Biochemist: The target is the N-acetyltransferase GCN5 from Streptomyces, and the binder is a nanobody. Residues are numbered sequentially along each chain shown, not by an antibody scheme.

Target sequence: MIIEPRTVAPGVVLRLATLDDAAGLARAYSENRDHLRPWEPHRAPEFFTAEGQTARLGELTALRREGRMVPWVLDDEREGIVGIVNLSNIVRGAFQSGSLGYWVAARRAGRGLATAAVTAVCRAAADDLGMHRVEAGTVIANAASQRVLEKCGFERFGTARNYLHIDGAWRDHYLFQRILHDREPR

Starting nanobody: QVQLVETGGGLVQAGGSLRLSCAASGNIGSLNRVGWYRQAPGKQRELVAAIYSDVYIKYADSVQGRFTISRDNAKNAVYLQMNSLTPEDTAVYFCNALRLHLNPYIPWKDYWGQGTQVTVSS

Folding the sequences together gives this model.
Amino acid sequence: MIIEPRTVAPGVVLRLATLDDAAGLARAYSENRDHLRPWEPHRAPEFFTAEGQTARLGELTALRREGRMVPWVLDDEREGIVGIVNLSNIVRGAFQSGSLGYWVAARRAGRGLATAAVTAVCRAAADDLGMHRVEAGTVIANAASQRVLEKCGFERFGTARNYLHIDGAWRDHYLFQRILHDREPR
Amino acid sequence: QVQLVETGGGLVQAGGSLRLSCAASGNIGSLNRVGWYRQAPGKQRELVAAIYSDVYIKYADSVQGRFTISRDNAKNAVYLQMNSLTPEDTAVYFCNALRLHLNPYIPWKDYWGQGTQVTVSS
């Protein structure tokens, strides 16, 4: 299955991540480390290197070939990688669901880019992947992420106490889902 | 808990060939990177060749076309065939493996062999 690139903002394309993105991802994660720290679990130092991202992208590519993962980058024509969106833990059968994770660069936050990107990925999940449902979790204090999910048609369905260890503590999360279509599982 | 043991190093004249072998105590098919690094006297350790999750093989520019990495999952081994050797290839060669996890709570683990000396005489 080919998933085509999509323009989601002027000069910004949502496209599948490739092994050629290793250096760009290492740079983007390094430049946004403080921005992401309150919302993402701790990462080993190797994560922030081109060699570490090459290894990680190899694994993501293998999982994509198995239908279990789809990784996207937000590629700005002038600035390079300004964000990511991933569908992970994709399970078929009666479940037909996957988990959404995303972030945009600090300098692009609050300008509609995350909303546009998540909207485009949900469309791809429904139309190209045939998925029934996407779920996402966000730290309760992360009002911006909650707003993005709500704008994209997600509904909150639960609260998970002490869900993930982030920035020195176990953090409560709100759990969201979006139902994409009613068609029978294939 | 992966142990890596290199063999096949030695002395060789310029223009010659050597084949390095790395035996692993664990399943190398489950590792996200397996490969070879080298360190010459007074220099930093550098990547020579690596296999990433059966998806991609990367070579350093200085060895491309002369060296070939391969692996045999049934024998739990990684090989480096080195042809057209020059004195600049003289170094200690280390087998390396990386286990990563996409779950951020599981730390990445880097495994290193003890190294094998390759010396290329002019």

No binding measurements underlie what follows; structures and outcomes alike are computed.

Biochemist: The starting design is the first incumbent. In its CDR3, take the mutation tyrosine 105 to alanine. What does the tyrosine touch, and what follows?

Structural biologist: Tyr105 packs against the target's Pro41 and His165, and its side chain hydrogen-bonds to the backbone of His165. The mutation is disfavored by the calculation, so the incumbent stays. The model no longer places the binder dependably, so no new contacts can be read. Probably alanine is too small to replace the ring, and it has no hydroxyl for the hydrogen bond.

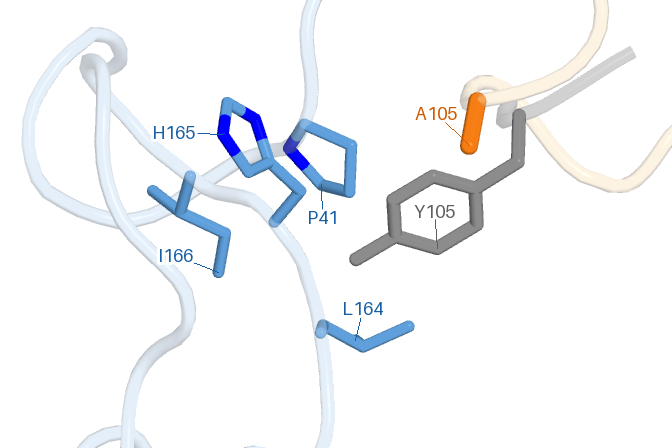
Close-up of tyrosine 105 to alanine, with the old side chain in gray, the new one in orange and the target's Pro41, Leu164, His165 and Ile166 in blue. Throughout, dashed lines are the polar contacts of just the one model drawn; the text counts only contacts that most of the models share.

Biochemist: Next, a double mutation: asparagine 32 to serine in CDR1 and isoleucine 106 to glutamate in CDR3. Asn32 hydrogen-bonds to the target's Glu59, while Ile106 has no lasting contact.

Structural biologist: The calculation is indifferent, and the incumbent stays. Ser32 keeps the hydrogen bond to Glu59 and also packs against it, Glu106 finds no steady partner, and the binder's Leu102 loses its packing on Glu59. Perhaps the gain at 32 and the loss at 102 offset each other.

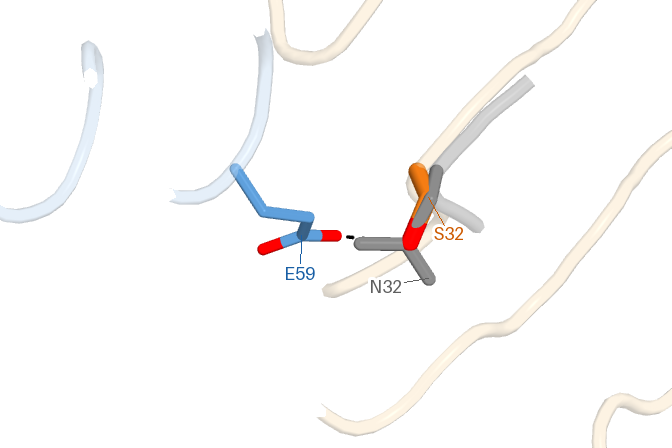
Close-up of asparagine 32 to serine, with the target's Glu59.

Biochemist: Now arginine 33 to tyrosine in CDR1 together with tyrosine 105 to lysine in CDR3. Arg33 only grazes the target's Glu51; Tyr105 has the Pro41 and His165 contacts you described.

Structural biologist: This design is strongly disfavored by the calculation, and the incumbent is unchanged. The predicted complex loses its definition, so neither new residue has contacts worth quoting. One mutation removes a positive charge near an acidic residue and the other removes an aromatic ring. Either could hurt, and the pair can't be separated here.

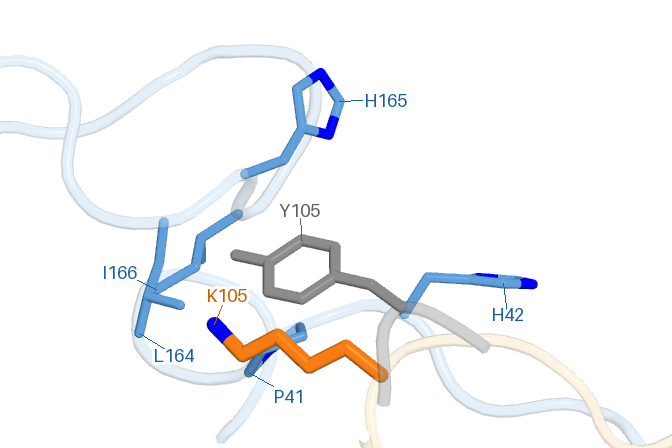
Close-up of tyrosine 105 to lysine, laid onto the earlier design's pose, with the target's Pro41, His42, Leu164, His165 and Ile166.

Biochemist: Consider two CDR3 mutations together: isoleucine 106 to glutamate and aspartate 110 to asparagine. What is near them at the start?

Structural biologist: Ile106 touches nothing steadily, and Asp110 sits close to the target's Glu46, negative beside negative. The pair is favored by the calculation, and this design becomes the incumbent. Glu106 now brushes Ala44 of the target, and Asn110 makes no steady contact. Elsewhere in the binder, Pro104 gains packing on Arg43 and Trp108 on Ala44. Relief of the repulsion at 110 is a plausible reason, though neither mutation is tested alone.

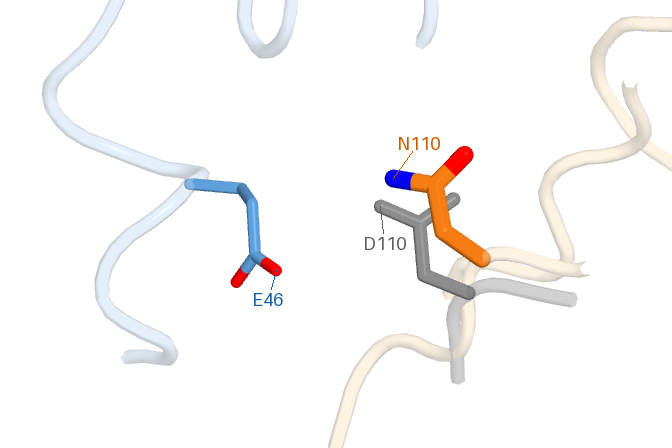
Close-up of aspartate 110 to asparagine, with the target's Glu46.

Biochemist: On that new incumbent, leucine 100 to valine in CDR3 trims a side chain that packs on the target's Ala55 and Arg56.

Structural biologist: It makes no real difference to the calculation, so the leucine stays. Val100 packs on the same two residues. The binder's Val55 picks up Arg65, while Pro104 loses Arg43. Valine is probably still large and greasy enough for this spot.

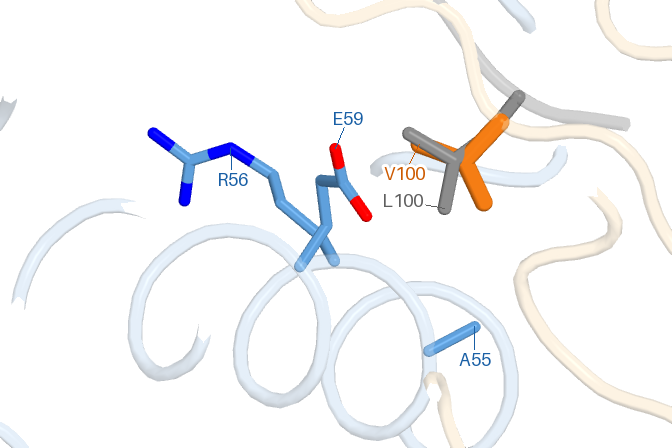
Close-up of leucine 100 to valine, with the target's Ala55, Arg56 and Glu59.

Biochemist: In CDR2, what about valine 55 to aspartate?

Structural biologist: Val55 packs against the target's Thr61 and Ala62. The replacement is strongly disfavored by the calculation and is not carried forward. The interface can't be modelled with any assurance once aspartate is there. A charged side chain is likely a poor substitute for a greasy one in this contact.

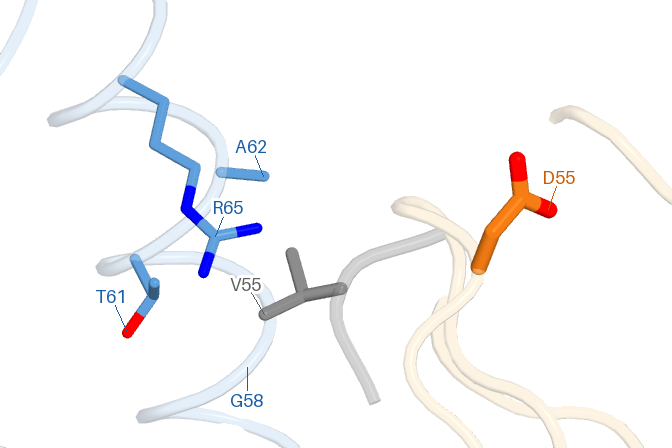
Close-up of valine 55 to aspartate, laid onto the earlier design's pose, with the target's Gly58, Thr61, Ala62 and Arg65.

Biochemist: Proline 104 to isoleucine, in CDR3. The proline packs on the target's Pro41 and Arg43.

Structural biologist: Disfavored by the calculation; the incumbent keeps its proline. Ile104 still packs on Pro41 but not on Arg43. Other binder residues shift too: Asn32 and Leu100 gain packing on Glu59, and Leu102 on Leu63, but Arg33 loses a salt bridge with Glu51 and Val55 loses both Thr61 and Ala62. Those distant losses may outweigh the gains, though why one substitution spreads so far isn't clear from the contacts.

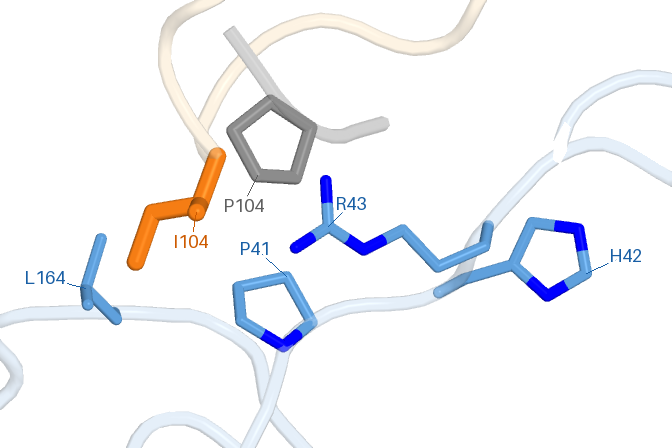
Close-up of proline 104 to isoleucine, with the target's Pro41, His42, Arg43 and Leu164.

Biochemist: Leucine 102 to phenylalanine, also in CDR3, puts an aromatic ring where leucine packs on the target's Glu59 and Leu60.

Structural biologist: The calculation strongly disfavors it, and the incumbent stands. The model gives no trustworthy placement for Phe102. The ring is bulkier than leucine, and this site may not have room for it.

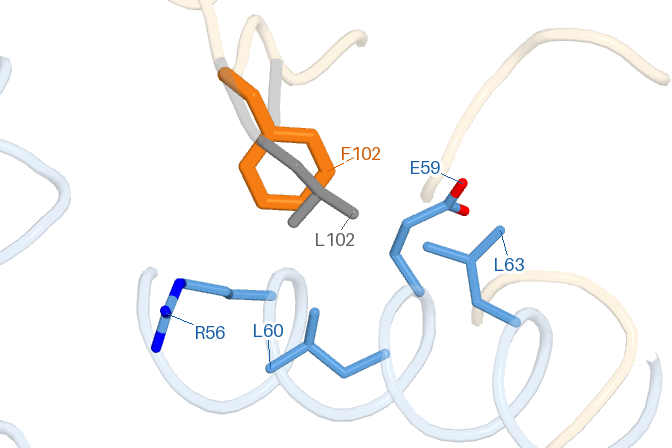
Close-up of leucine 102 to phenylalanine, with the target's Arg56, Glu59, Leu60 and Leu63.

Biochemist: Then two leucines in CDR3 change at once, leucine 98 to isoleucine and leucine 102 to isoleucine. Leu98 has only a marginal contact with the target's Ala55; Leu102 packs on Glu59 and Leu60.

Structural biologist: Again strongly disfavored by the calculation, with no change of incumbent. Neither isoleucine can be positioned reliably. Isoleucine matches leucine in size and greasiness but branches differently, so shape may matter at 102. The change at 98 could also contribute.

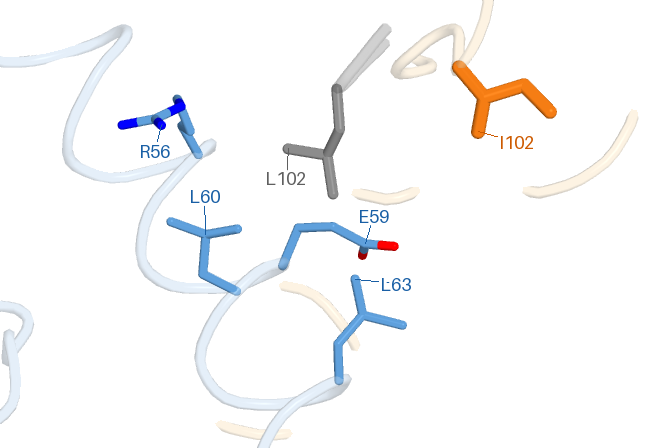
Close-up of leucine 102 to isoleucine, laid onto the earlier design's pose, with the target's Arg56, Glu59, Leu60 and Leu63.

Biochemist: Serine 53 to arginine in CDR2 comes with asparagine 103 to glutamate in CDR3. What do the original residues do?

Structural biologist: Ser53 hydrogen-bonds to the target's Glu59, and Asn103 has no steady contact. The design is favored by the calculation and replaces the incumbent. Arg53 packs on Glu59 and forms a salt bridge with it; Glu103 still touches nothing steadily. Opposite charges meeting at 53 are the likelier reason, but the two mutations arrive together.

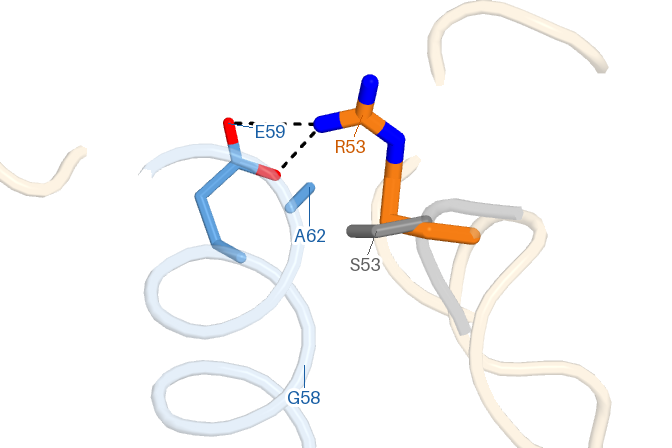
Close-up of serine 53 to arginine, with the target's Gly58, Glu59 and Ala62.

Biochemist: With Arg53 and Glu103 now in the incumbent, try tyrosine 56 to isoleucine in CDR2 plus tryptophan 108 to tyrosine in CDR3. Tyr56 packs on the target's Leu19, and Trp108 on Ala44, Glu46, Phe47 and Gly52.

Structural biologist: Strongly disfavored by the calculation, so both aromatics stay. Ile56 keeps Leu19 and adds Thr61, and the binder's Arg33 packs on Glu51, yet Tyr108 holds only Glu46 and Gly52. The smaller ring at 108 probably covers less of the target, though the change at 56 can't be excluded as a cause.

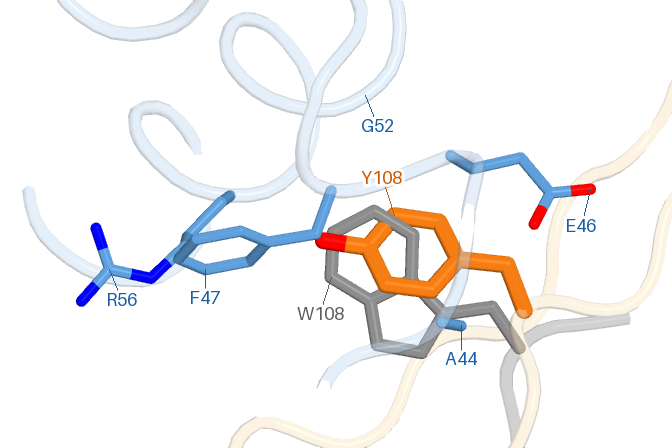
Close-up of tryptophan 108 to tyrosine, with the target's Ala44, Glu46, Phe47, Gly52 and Arg56.

Biochemist: Back in CDR1, asparagine 32 to histidine. The asparagine still hydrogen-bonds to the target's Glu59.

Structural biologist: The calculation sees the two as equivalent, and the incumbent remains. His32 packs on Glu59 but makes no hydrogen bond to it. One kind of contact may simply stand in for the other.

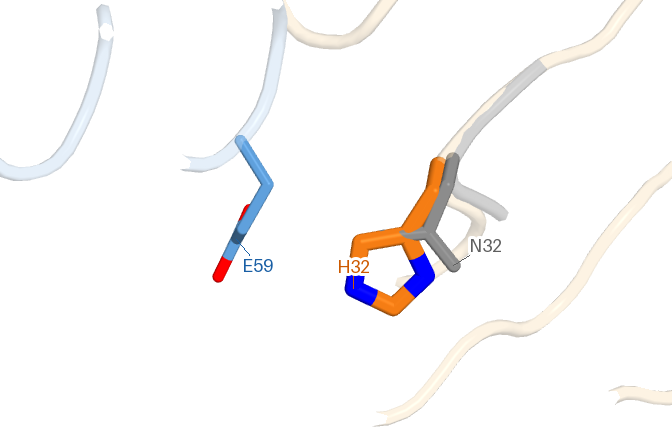
Close-up of asparagine 32 to histidine, with the target's Glu59.

Biochemist: Another CDR3 pair: leucine 98 to proline and leucine 102 to valine. Leu98 just reaches the target's Ala55, and Leu102 packs on Glu59, Leu60 and Leu63.

Structural biologist: The pair is strongly disfavored by the calculation and is dropped. The predicted binding arrangement is too uncertain to read contacts from. Valine is smaller than leucine and may fill the site at 102 poorly, but proline at 98 could also disturb the loop.

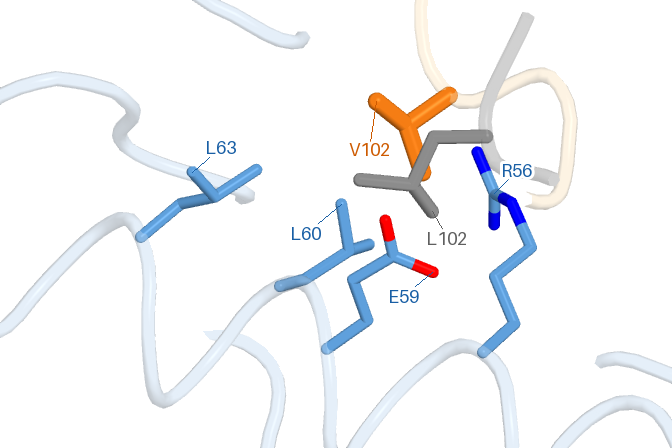
Close-up of leucine 102 to valine, with the target's Arg56, Glu59, Leu60 and Leu63.

Biochemist: And leucine 102 to tryptophan with tyrosine 105 to isoleucine?

Structural biologist: Leu102 has the same three target contacts as before. Tyr105 packs on the target's His42 and His165 and shares a backbone-to-backbone hydrogen bond with His42. The design is strongly disfavored by the calculation; the incumbent holds. No dependable pose emerges for either new side chain. Tryptophan is much bulkier than leucine, and isoleucine lacks tyrosine's ring and hydroxyl, so either change could be responsible.

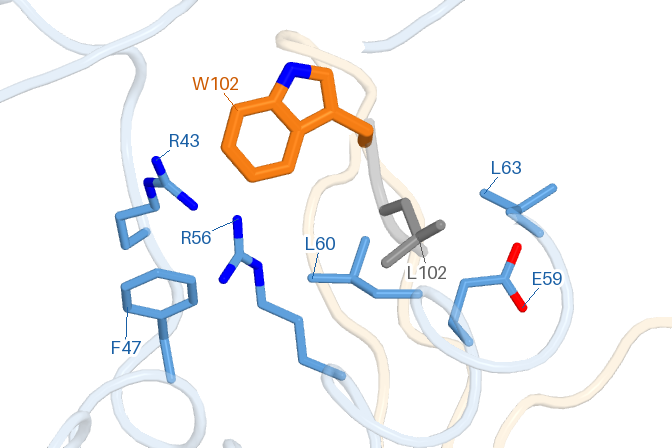
Close-up of leucine 102 to tryptophan, with the target's Arg43, Phe47, Arg56, Glu59, Leu60 and Leu63.

Biochemist: Arginine 53 to isoleucine joins leucine 100 to valine. Arg53 has its salt bridge and packing with the target's Glu59, and Leu100 packs on Ala55 and Glu59.

Structural biologist: The combination is disfavored by the calculation, and the incumbent is kept. Ile53 has no steady contact, and Val100 retains only Ala55. The binder's Val55 moves onto Leu19, giving up Thr61 and Ala62. Loss of the charge pairing at 53 is the likelier cause, since valine at 100 alone is neutral in an earlier design, but that design has serine at 53.

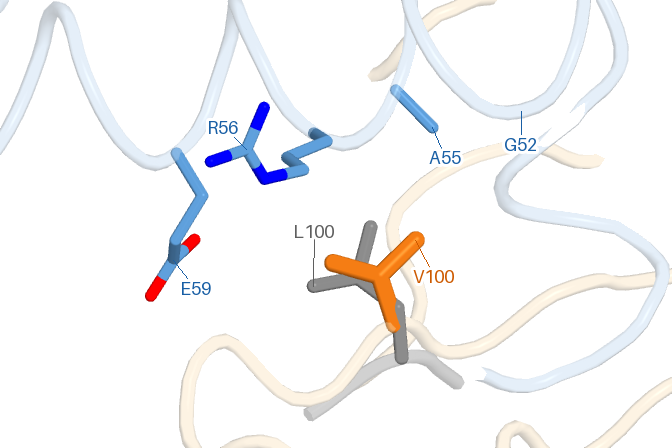
Close-up of leucine 100 to valine, with the target's Gly52, Ala55, Arg56 and Glu59.

Biochemist: Asparagine 32 to serine, this time by itself on the current incumbent. Asn32 hydrogen-bonds to the target's Glu59.

Structural biologist: It is favored by the calculation, and the serine design becomes the incumbent. Ser32 keeps the hydrogen bond and packs on Glu59, while the binder's Tyr105 gains a hydrogen bond to His165. Serine is small and polar, which suits that dual contact. Still, the same contacts at 32 accompany a neutral result earlier, so they don't fully explain the gain.

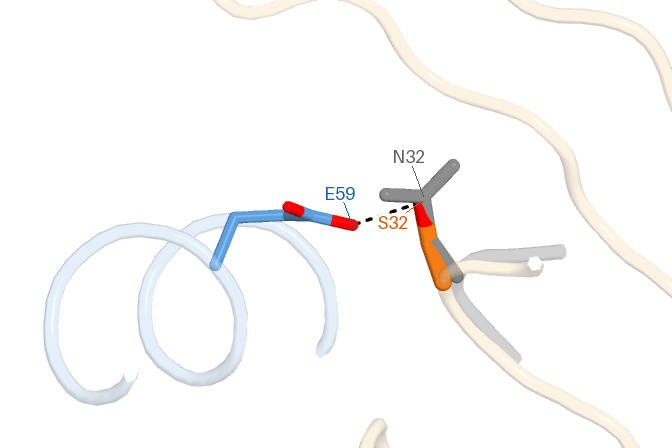
Close-up of asparagine 32 to serine, with the target's Glu59.

Biochemist: Which design stands at the end?

Structural biologist: That serine design is the overall best, strongly favored by the calculation over the starting one. It carries Ser32, Arg53, Glu103, Glu106 and Asn110.

Final nanobody: QVQLVETGGGLVQAGGSLRLSCAASGNIGSLSRVGWYRQAPGKQRELVAAIYRDVYIKYADSVQGRFTISRDNAKNAVYLQMNSLTPEDTAVYFCNALRLHLEPYEPWKNYWGQGTQVTVSS

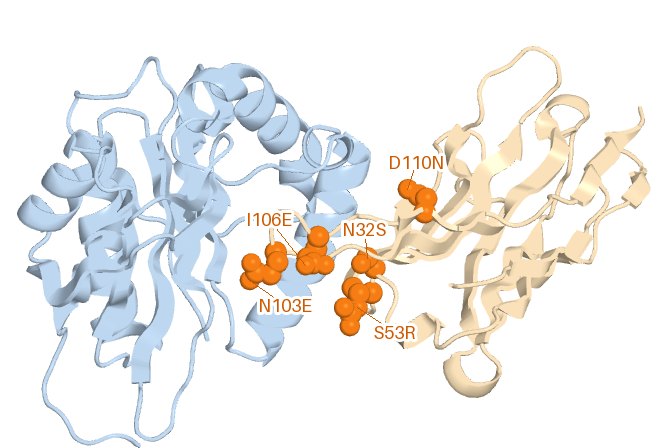
The whole final complex, with the target in pale blue, the binder in pale orange and the side chains that differ from the start as orange spheres.

Biochemist: So what does this target want from a binder?

Structural biologist: The predictions favor a greasy core ringed by charge-matched polar contacts. Leucine at 102 is the clearest demand: phenylalanine alone fails there in the calculation, and isoleucine, valine and tryptophan fail in company with other mutations. Position 105 wants tyrosine, against Pro41, His42 and His165 of the target. Position 55 wants a small greasy residue rather than aspartate, and 104 prefers proline to isoleucine. Leucine or valine seems to serve at 100.

Biochemist: And the aromatic and polar positions?

Structural biologist: Keep tryptophan at 108 and tyrosine at 56, though those two are only tested together. The target's Glu59 favors a small polar residue at 32, where histidine is also tolerated, and probably arginine at 53. Avoid negative charge at 110, beside Glu46; that lesson is tentative, because the change there comes paired with Glu106. Glu103 and Glu106 make little or no contact, so their own value remains open.